# Mutating a minibinder against an archaeal CARDB protein

A histidine stands where a strand of the target gives way to a proline-rich loop. The target is a CARDB domain-containing protein from Methanocella arvoryzae, possibly just one domain of it, and the binder is a 71-residue minibinder. Nothing here has been made or assayed, so every structure and binding effect is a prediction.

Target sequence: MKRIRRKARGVKMLIFCALPASAGASPAARIDGWGTNKDEYRAGDAVSGFIRIRNEGSAPIRNIDIEVRVVKETLVGGIEVHRKTYRASDFIPDFNIPPGETVIFHFPPAGQPPFTVPATSLARGKYHFTGRLTIGGTEIGRVEKSIRIVR

Starting binder: MRLVFKLDPPREIVHYPRSGEEAERIVERFLARNPELRIYVERIRPDGSIPAVEFAKRDDGRPVGRAILTR

Computed backbone of the complex, before any changes:
Amino acid sequence: MKRIRRKARGVKMLIFCALPASAGASPAARIDGWGTNKDEYRAGDAVSGFIRIRNEGSAPIRNIDIEVRVVKETLVGGIEVHRKTYRASDFIPDFNIPPGETVIFHFPPAGQPPFTVPATSLARGKYHFTGRLTIGGTEIGRVEKSIRIVR
Amino acid sequence: MRLVFKLDPPREIVHYPRSGEEAERIVERFLARNPELRIYVERIRPDGSIPAVEFAKRDDGRPVGRAILTR
Repeated sequence: MKRIRRKARGVKMLIFCALPASAGASPAARIDGWGTNKDEYRAGDAVSGFIRIRNEGSAPIRNIDIEVRVVKETLVGGIEVHRKTYRASDFIPDFNIPPGETVIFHFPPAGQPPFTVPATSLARGKYHFTGRLTIGGTEIGRVEKSIRIVR
Repeated sequence: MRLVFKLDPPREIVHYPRSGEEAERIVERFLARNPELRIYVERIRPDGSIPAVEFAKRDDGRPVGRAILTR
């Protein structure tokens, strides 16, 4: 539940609010958004995503890890096809989120080329993108977005 | 209000928008004129204003600079 007024940056900025796995126990941070640039992709399309993080506390947040996990649905259940952890300080020198501020991280981060949908029909299907936010080793929350590769 | 683009190779571009909405339009126009760039980080203050965005090259992700809004 959030108001993204920046619709010009993406055709479908779908925001999937975090399921509260650790709400109330977190160090005063919250995931306010998680999404991808499109809901459906074709071979050759660039895939990008974002996570929106708000510091609701009174101290700066400096140690953020975002784990991106991708699971493909199959007839025999979910199969993990990708998992990567992004540490914010690896991409943003002197990273912090001041109290009351929000940061939107975009994926792929700086220093990485775009992810492109493979030109194979084997890639078709439904995929679940899970973001897991950790601050100082403590899991704050998880968010999920589903997309489809249709050709 | 003052919107400063700090780019790499080093170059500054300064604008004096009358509002946060005008600053956003200036950033949008900048990105439209430079389609090889993308935003990879945005910062948002509690009042909803956007004090900073950071740019990277689309093709390899190389950082290119930032736009900073001050009062």

The binder's third strand pairs with the target strand from Thr102 to His106, while binder Arg38, Asp60 and Gly61 meet the loop beyond. Each variant is built on the working design, the best so far, and compared with it. Mutations are always in the binder.

## 1. Val41Trp

Consider Val41Trp, at a third-strand valine that rests against target Ile92. Predicted affinity is neither raised nor lowered, and the starting binder remains the working design.

The indole reaches target Ile92, Phe95, Val103, Ile104 and Phe105, but the binder moves. Its Arg43 trades target Asn96 and Val103 for a salt bridge with Glu101, and its Asp60 loses a backbone hydrogen bond to target Gln112. The extra burial may be offset by this rearrangement.

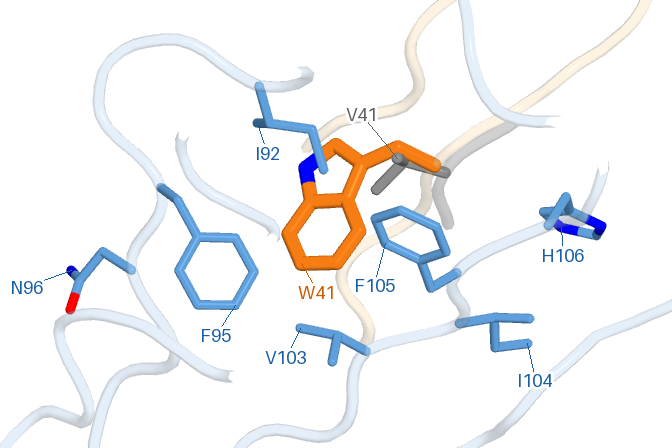
Val41Trp near target Ile92, Phe95 and Phe105, with the old side chain gray, the new one orange and target residues blue. In every panel, a dashed line is a polar contact in that particular model; some don't hold up in repeat predictions, and the text doesn't count them.

## 2. Glu42Tyr and Arg43Tyr

Binder Glu42 pairs backbones with target Ile104, leans on its side chain and hydrogen-bonds to His106. Its neighbor Arg43 contacts target Val103 and bonds to the Asn96 backbone. With tyrosine at both positions, predicted binding is far worse than that of the working design.

No reliable placement emerges. Trading adjacent charges for rings may disrupt the strand pairing, but neither mutation can be singled out here.

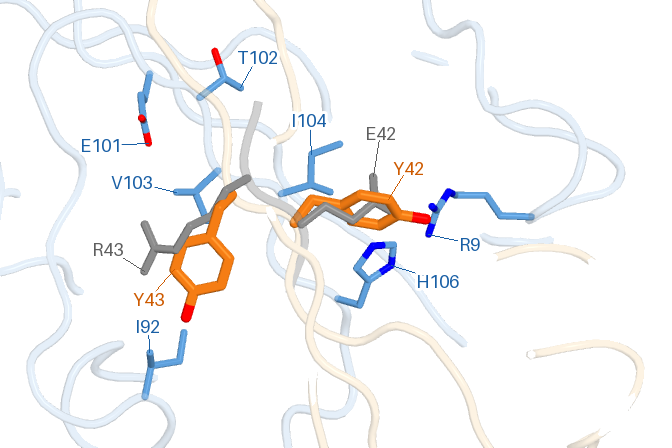
Glu42Tyr and Arg43Tyr laid onto the earlier design's pose, beside target Val103, Ile104 and His106.

## 3. Glu42Asn and Glu54Leu

Asparagine replaces Glu42, the partner of target Ile104 and His106, and leucine replaces fourth-strand Glu54, which only grazes target Ile92. Under this variant, interaction with the target is expected to be disfavored.

Asn42 preserves the glutamate's contacts and Leu54 settles against Ile92, while binder Arg43 slips off target Val103. The contacts explain little; removing the negative charges may matter.

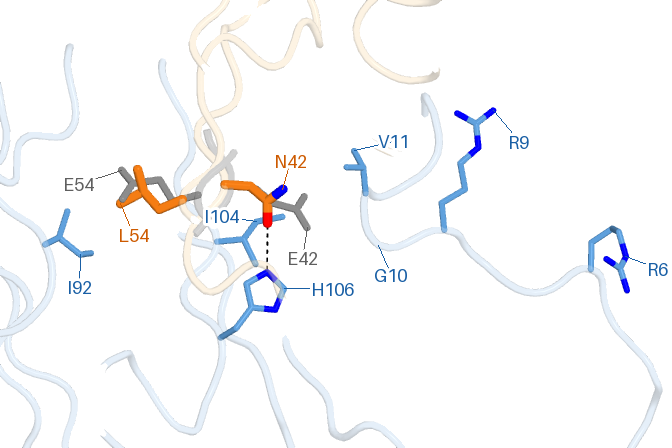
Glu42Asn and Glu54Leu with target Ile92, Ile104 and His106.

## 4. Glu42Leu and Ile50Val

Leucine now replaces Glu42 opposite target Ile104 and His106, while Ile50, a loop residue with no lasting target contact, becomes valine. The computed outcome for engagement of the target is a large loss.

The binder's position becomes uncertain. Leucine's side chain cannot hydrogen-bond to His106, a plausible cause, though Val50 may contribute.

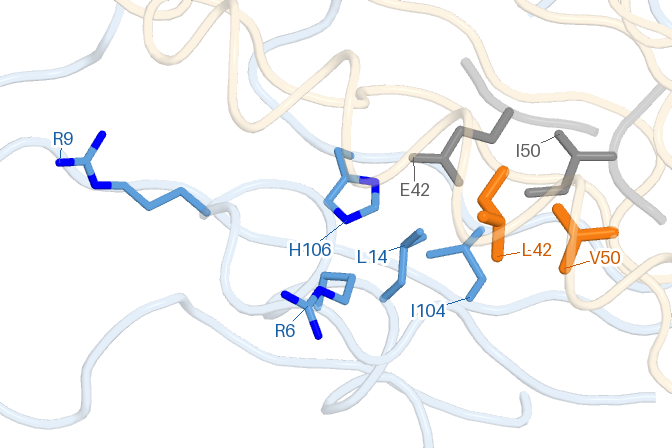
Glu42Leu and Ile50Val with target Arg6, Arg9, Ile104 and His106.

## 5. Arg38Lys

Consider Arg38Lys, where the arginine lies against target Pro108 and hydrogen-bonds to the backbones of Pro108 and Pro109. Predicted affinity is sharply lowered.

Lysine keeps the Pro108 bond and touches Ala110, but loses Pro109. The binder shifts, and its Asp60 and Gly61 release target Gln112 and Gly111, the latter passing to binder Arg58. Positive charge alone seems insufficient: arginine's broad guanidinium group probably bridges neighboring carbonyls better than an amine.

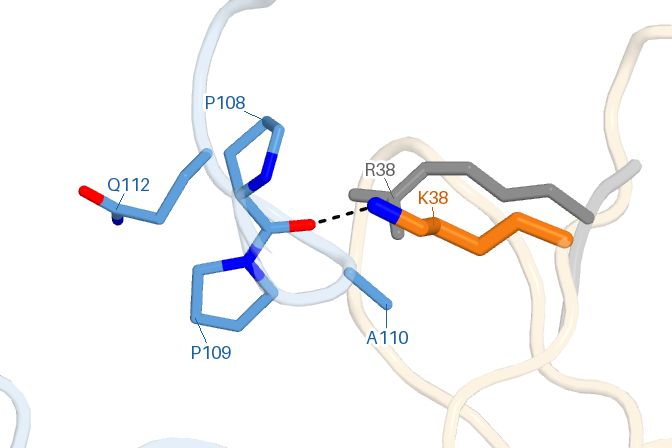
Arg38Lys beside target Pro108, Pro109 and Ala110.

## 6. Gly61Leu

Binder Gly61 sits in a loop and shares a backbone hydrogen bond with target Gly111. After Gly61Leu, modelled binding is much worse than that of the working design.

The complex has no dependable arrangement. Glycine's small size and backbone freedom may be what let these loops fit together.

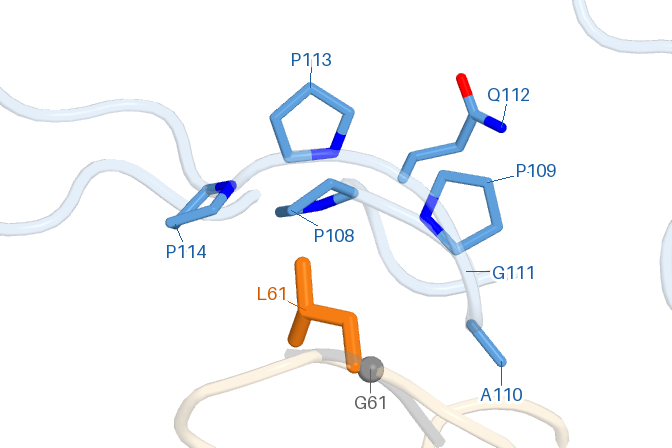
Gly61Leu against the target loop from Pro108 to Pro114.

## 7. Arg38Phe and Ile50Asp

Phenylalanine replaces Arg38, which holds target Pro108 and Pro109, and aspartate replaces Ile50, which has no regular partner on the target. Interaction is predicted to be strongly disfavored.

Phe38 touches Ala110 but cannot donate the arginine's hydrogen bonds, and Asp50 stays clear. The binder repositions, picking up target Leu14 and Phe16 while its Ile44 leaves target Ile104. This fits a need for arginine, although Asp50 could also disturb the fold.

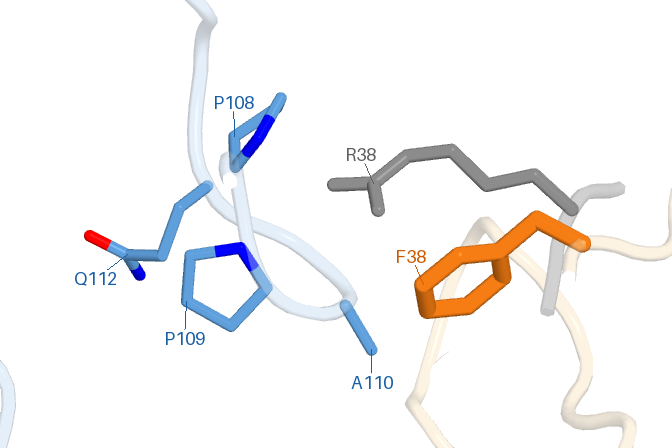
Arg38Phe beside target Pro108, Pro109 and Ala110.

## 8. Glu42Tyr

Tyrosine replaces Glu42, the contact for target Ile104 and His106, this time alone. The predicted outcome is a large loss.

No trustworthy binding mode appears. This mutation could by itself account for variant 2, leaving Arg43Tyr unresolved. A compact polar group, perhaps specifically an acid, seems to suit His106 better than a bulky ring.

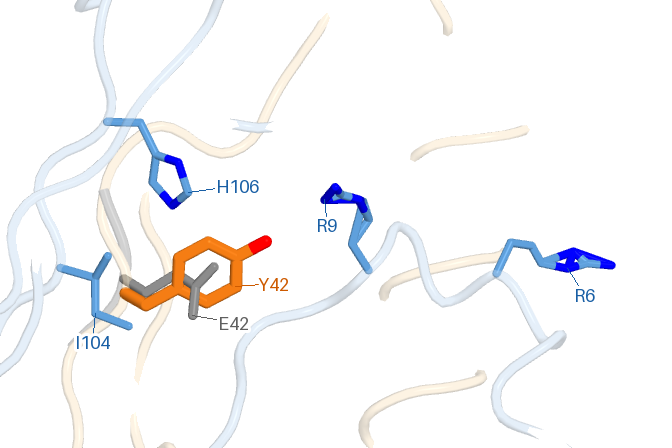
Glu42Tyr with target Arg6, Arg9, Ile104 and His106.

## 9. Tyr40Phe and Ile50Val

Consider Tyr40Phe with Ile50Val. The tyrosine pairs backbones with target His106 and touches Ala110, while the isoleucine stands apart from the interface. Expected affinity is lowered.

Phe40 keeps those contacts and adds target Ile92 and Pro109, and Val50 remains unengaged. Binder Asp60 loses its bond to target Gln112. The missing hydroxyl or the smaller residue at 50 could be responsible.

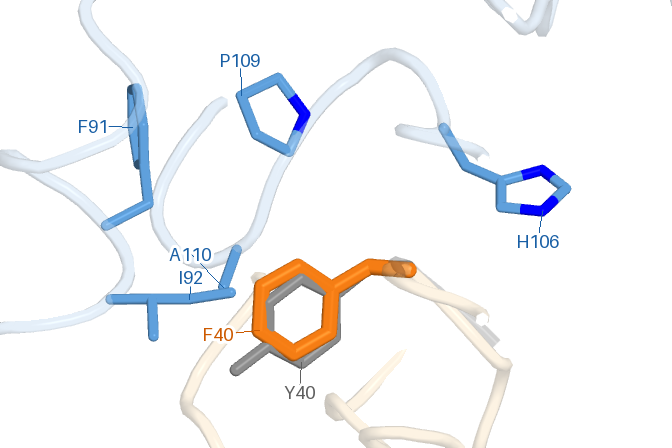
Tyr40Phe among target Phe91, Ile92, His106, Pro109 and Ala110.

## 10. Glu54Tyr

Binder Glu54, on the fourth strand, just brushes target Ile92. After Glu54Tyr, predicted binding is better, and this variant becomes the working design.

The ring lies against Ile92, plausibly a better cover for a hydrophobic side chain than a carboxylate. Leucine also reached it, but its effect was entangled with Glu42Asn. The binder adjusts, its Arg43 exchanging target Asn96 and Val103 for a salt bridge to Glu101. That bridge also appeared in variant 1 without a gain, so the ring is the likelier explanation.

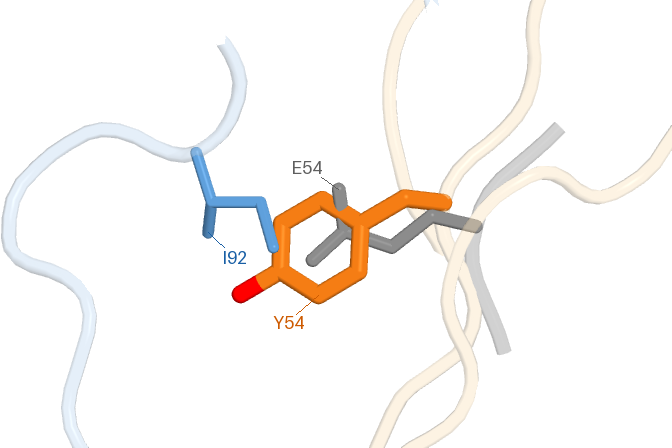
Glu54Tyr next to target Ile92.

## 11. Arg58Glu and Asp59Glu

Both loop residues become glutamate: Arg58 skims target Pro114, and Asp59 skims Pro113 and Pro114. Under this variant, modelled interaction is heavily disfavored.

Neither glutamate holds a target contact. Binder Arg38 loses its hydrogen bond to target Pro109, and binder Glu42 its bond to His106. A run of acidic residues from 58 to 60 may distort the loop.

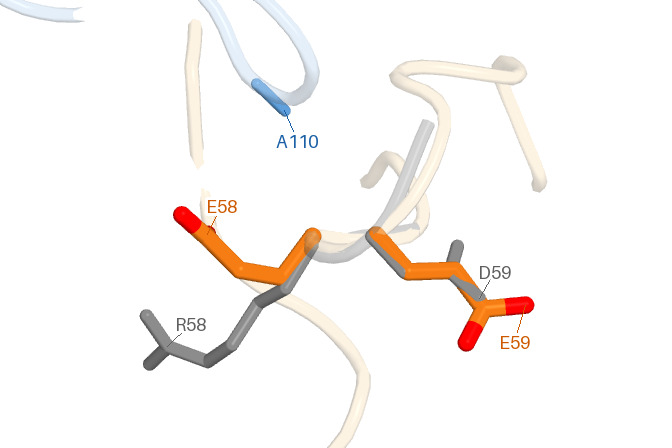
Arg58Glu and Asp59Glu near target Ala110, with the old binder laid onto the new pose.

## 12. Tyr40Ile and Arg58Leu

In the working design, Tyr40 hydrogen-bonds to the backbone of target Phe91 besides meeting His106 and Ala110, and Arg58 lightly touches target Pro114. They become isoleucine and leucine, respectively. The computed outcome is a large loss.

Ile40 retains His106 and Ala110 and reaches Ile92, but has no hydroxyl for Phe91. Leu58 takes over the target Gly111 bond from binder Gly61, and binder Arg38 releases target Pro109. Either mutation could be the cause.

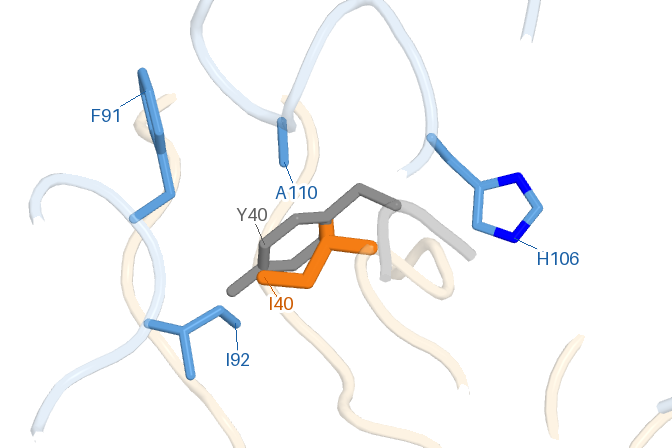
Tyr40Ile among target Phe91, Ile92, His106 and Ala110.

## 13. Asp60Thr

Consider Asp60Thr, at a loop residue whose backbone bonds to target Gln112. Predicted affinity stays about level, and the working design is unchanged.

Thr60 only grazes target Gly111, Gln112 and Pro113, but binder Arg38 gains a hydrogen bond to the Gln112 backbone, which may compensate.

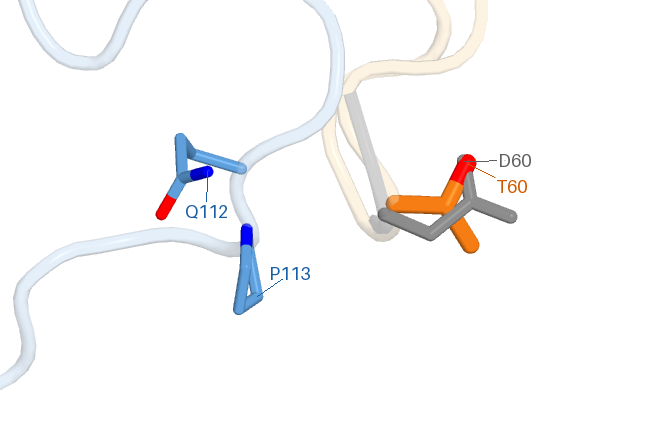
Asp60Thr beside target Gln112 and Pro113.

## 14. Pro51Ala and Asp59Glu

Alanine replaces fourth-strand Pro51, which has a glancing contact with target Glu101, and glutamate replaces Asp59, at the fringe of target Pro113 and Pro114. Predicted binding is far better, and both mutations enter the working design.

The new residues touch the same partners just as lightly, so contacts do not explain the gain, and neither mutation can take the credit alone. Since Glu59 is accommodated here, suspicion in variant 11 falls on Arg58Glu or on that particular pairing.

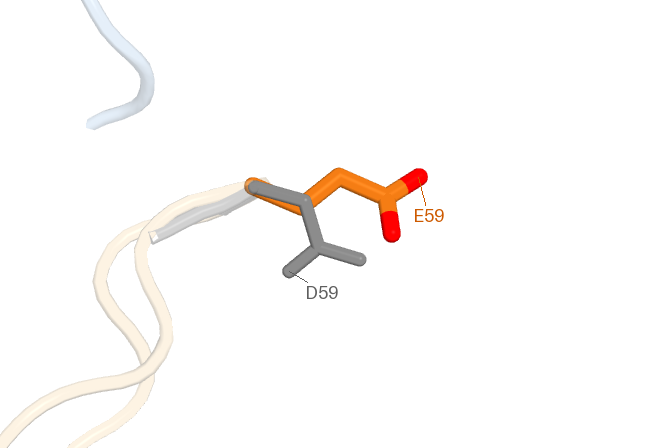
Asp59Glu with the old binder laid onto the new pose and no target residue close enough to draw.

## 15. Gly20Leu and Glu42Tyr

Gly20, in the binder's first helix and without a consistent target contact, becomes leucine, while Glu42, facing target Ile104 and His106, becomes tyrosine. Interaction is expected to be strongly disfavored.

Leu20 stays off the target. Tyr42 keeps the strand pairing and contacts target Met1, Ile4, Ile104 and His106, but the hydrogen bond to His106 disappears. Binder Arg38 and Asp60 also loosen their hold on the target loop. Added hydrophobic contact apparently cannot replace the polar one, consistent with variant 8, though Leu20 may contribute.

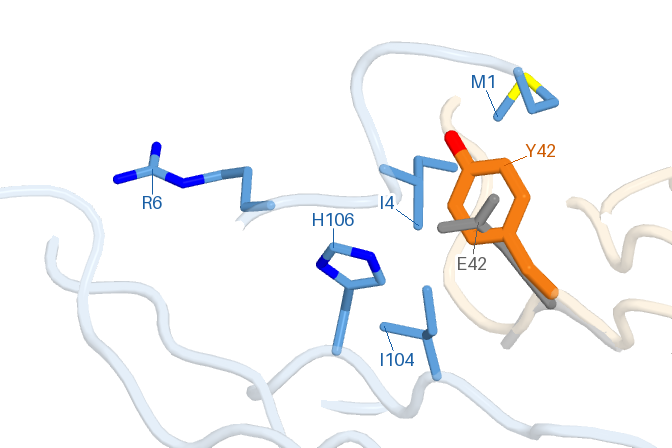
Glu42Tyr with target Met1, Ile4, Ile104 and His106.

## 16. Pro46Tyr and Asp60Ile

Tyrosine replaces Pro46, a loop residue resting on target Gly100, and isoleucine replaces Asp60, the backbone partner of target Gln112. The predicted outcome for engagement is a loss.

Tyr46 merely brushes target Arg54 and Gly100, and Ile60 gives up the Gln112 bond. Binder Arg43 regains target Val103, but binder Arg38 no longer lies against Pro108. Unlike with Thr60, no new bond to Gln112 appears, which may matter alongside the lost proline contact.

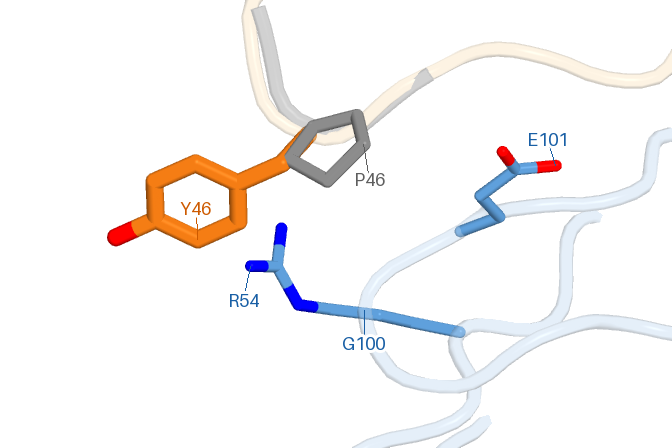
Pro46Tyr near target Arg54, Gly100 and Glu101.

## 17. Val41Leu and Gly61Trp

Consider Val41Leu with Gly61Trp. The valine now contacts target Ile92 and Phe105, and the glycine bonds to the target Gly111 backbone. Modelled affinity is greatly lowered.

Leu41 adds target Phe95 and Val103, while Trp61 keeps the Gly111 bond and meets Pro108 and Pro114. However, the binder shifts: its Arg38 loses contacts with target Pro108 and Pro109, and its Tyr40 loses the Phe91 bond. Trp61 is the likelier cause, since bulk was tolerated at 41 but not at 61 in earlier single mutations.

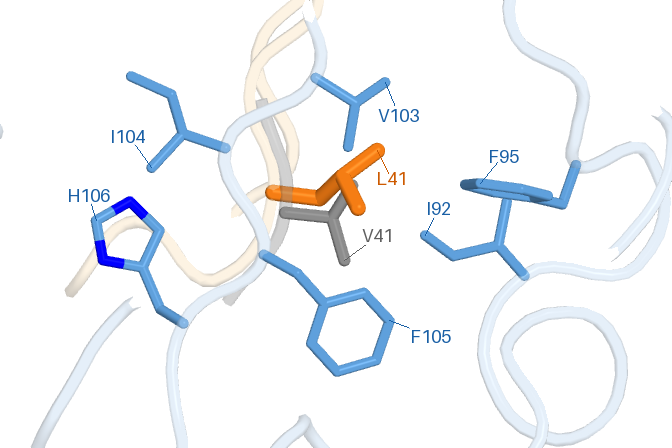
Val41Leu among target Ile92, Phe95, Val103 and Phe105.

## What the predictions favor

The best design is variant 14, carrying Pro51Ala, Glu54Tyr and Asp59Glu. Its interface is modelled with confidence, and it is predicted to bind far better than the start.

Final binder: MRLVFKLDPPREIVHYPRSGEEAERIVERFLARNPELRIYVERIRPDGSIAAVYFAKREDGRPVGRAILTR

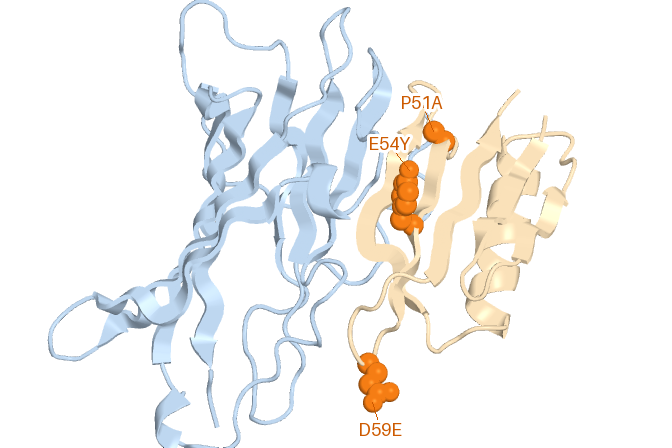
The final complex, with the target pale blue, the binder pale orange and the side chains that differ from the start as orange spheres.

The predictions favor a binder strand whose Tyr40, Glu42 and Ile44 pair backbones with target His106, Ile104 and Thr102. Along it, they favor arginine at 38 for the Pro108 and Pro109 carbonyls, glutamate at 42 for His106 and, less certainly, tyrosine at 40 for the Phe91 backbone. Binder Arg43 and Pro46 cover the end near target Glu101 and Gly100.

Target Ile92 suits hydrophobic cover from binder Val41 and an aromatic ring at 54. Opposite the proline-rich loop, glycine is preferred at 61 and Arg58 is probably worth keeping, while 60 accepts aspartate or threonine. Ala51 and Glu59 are favored as a pair, for reasons unknown.

The changes to avoid are replacing Arg38, even with lysine, putting leucine or tyrosine at 42, and adding bulk at 61. Extra hydrophobic contact brings no predicted gain in the variants where it costs hydrogen bonds to His106 or the target loop.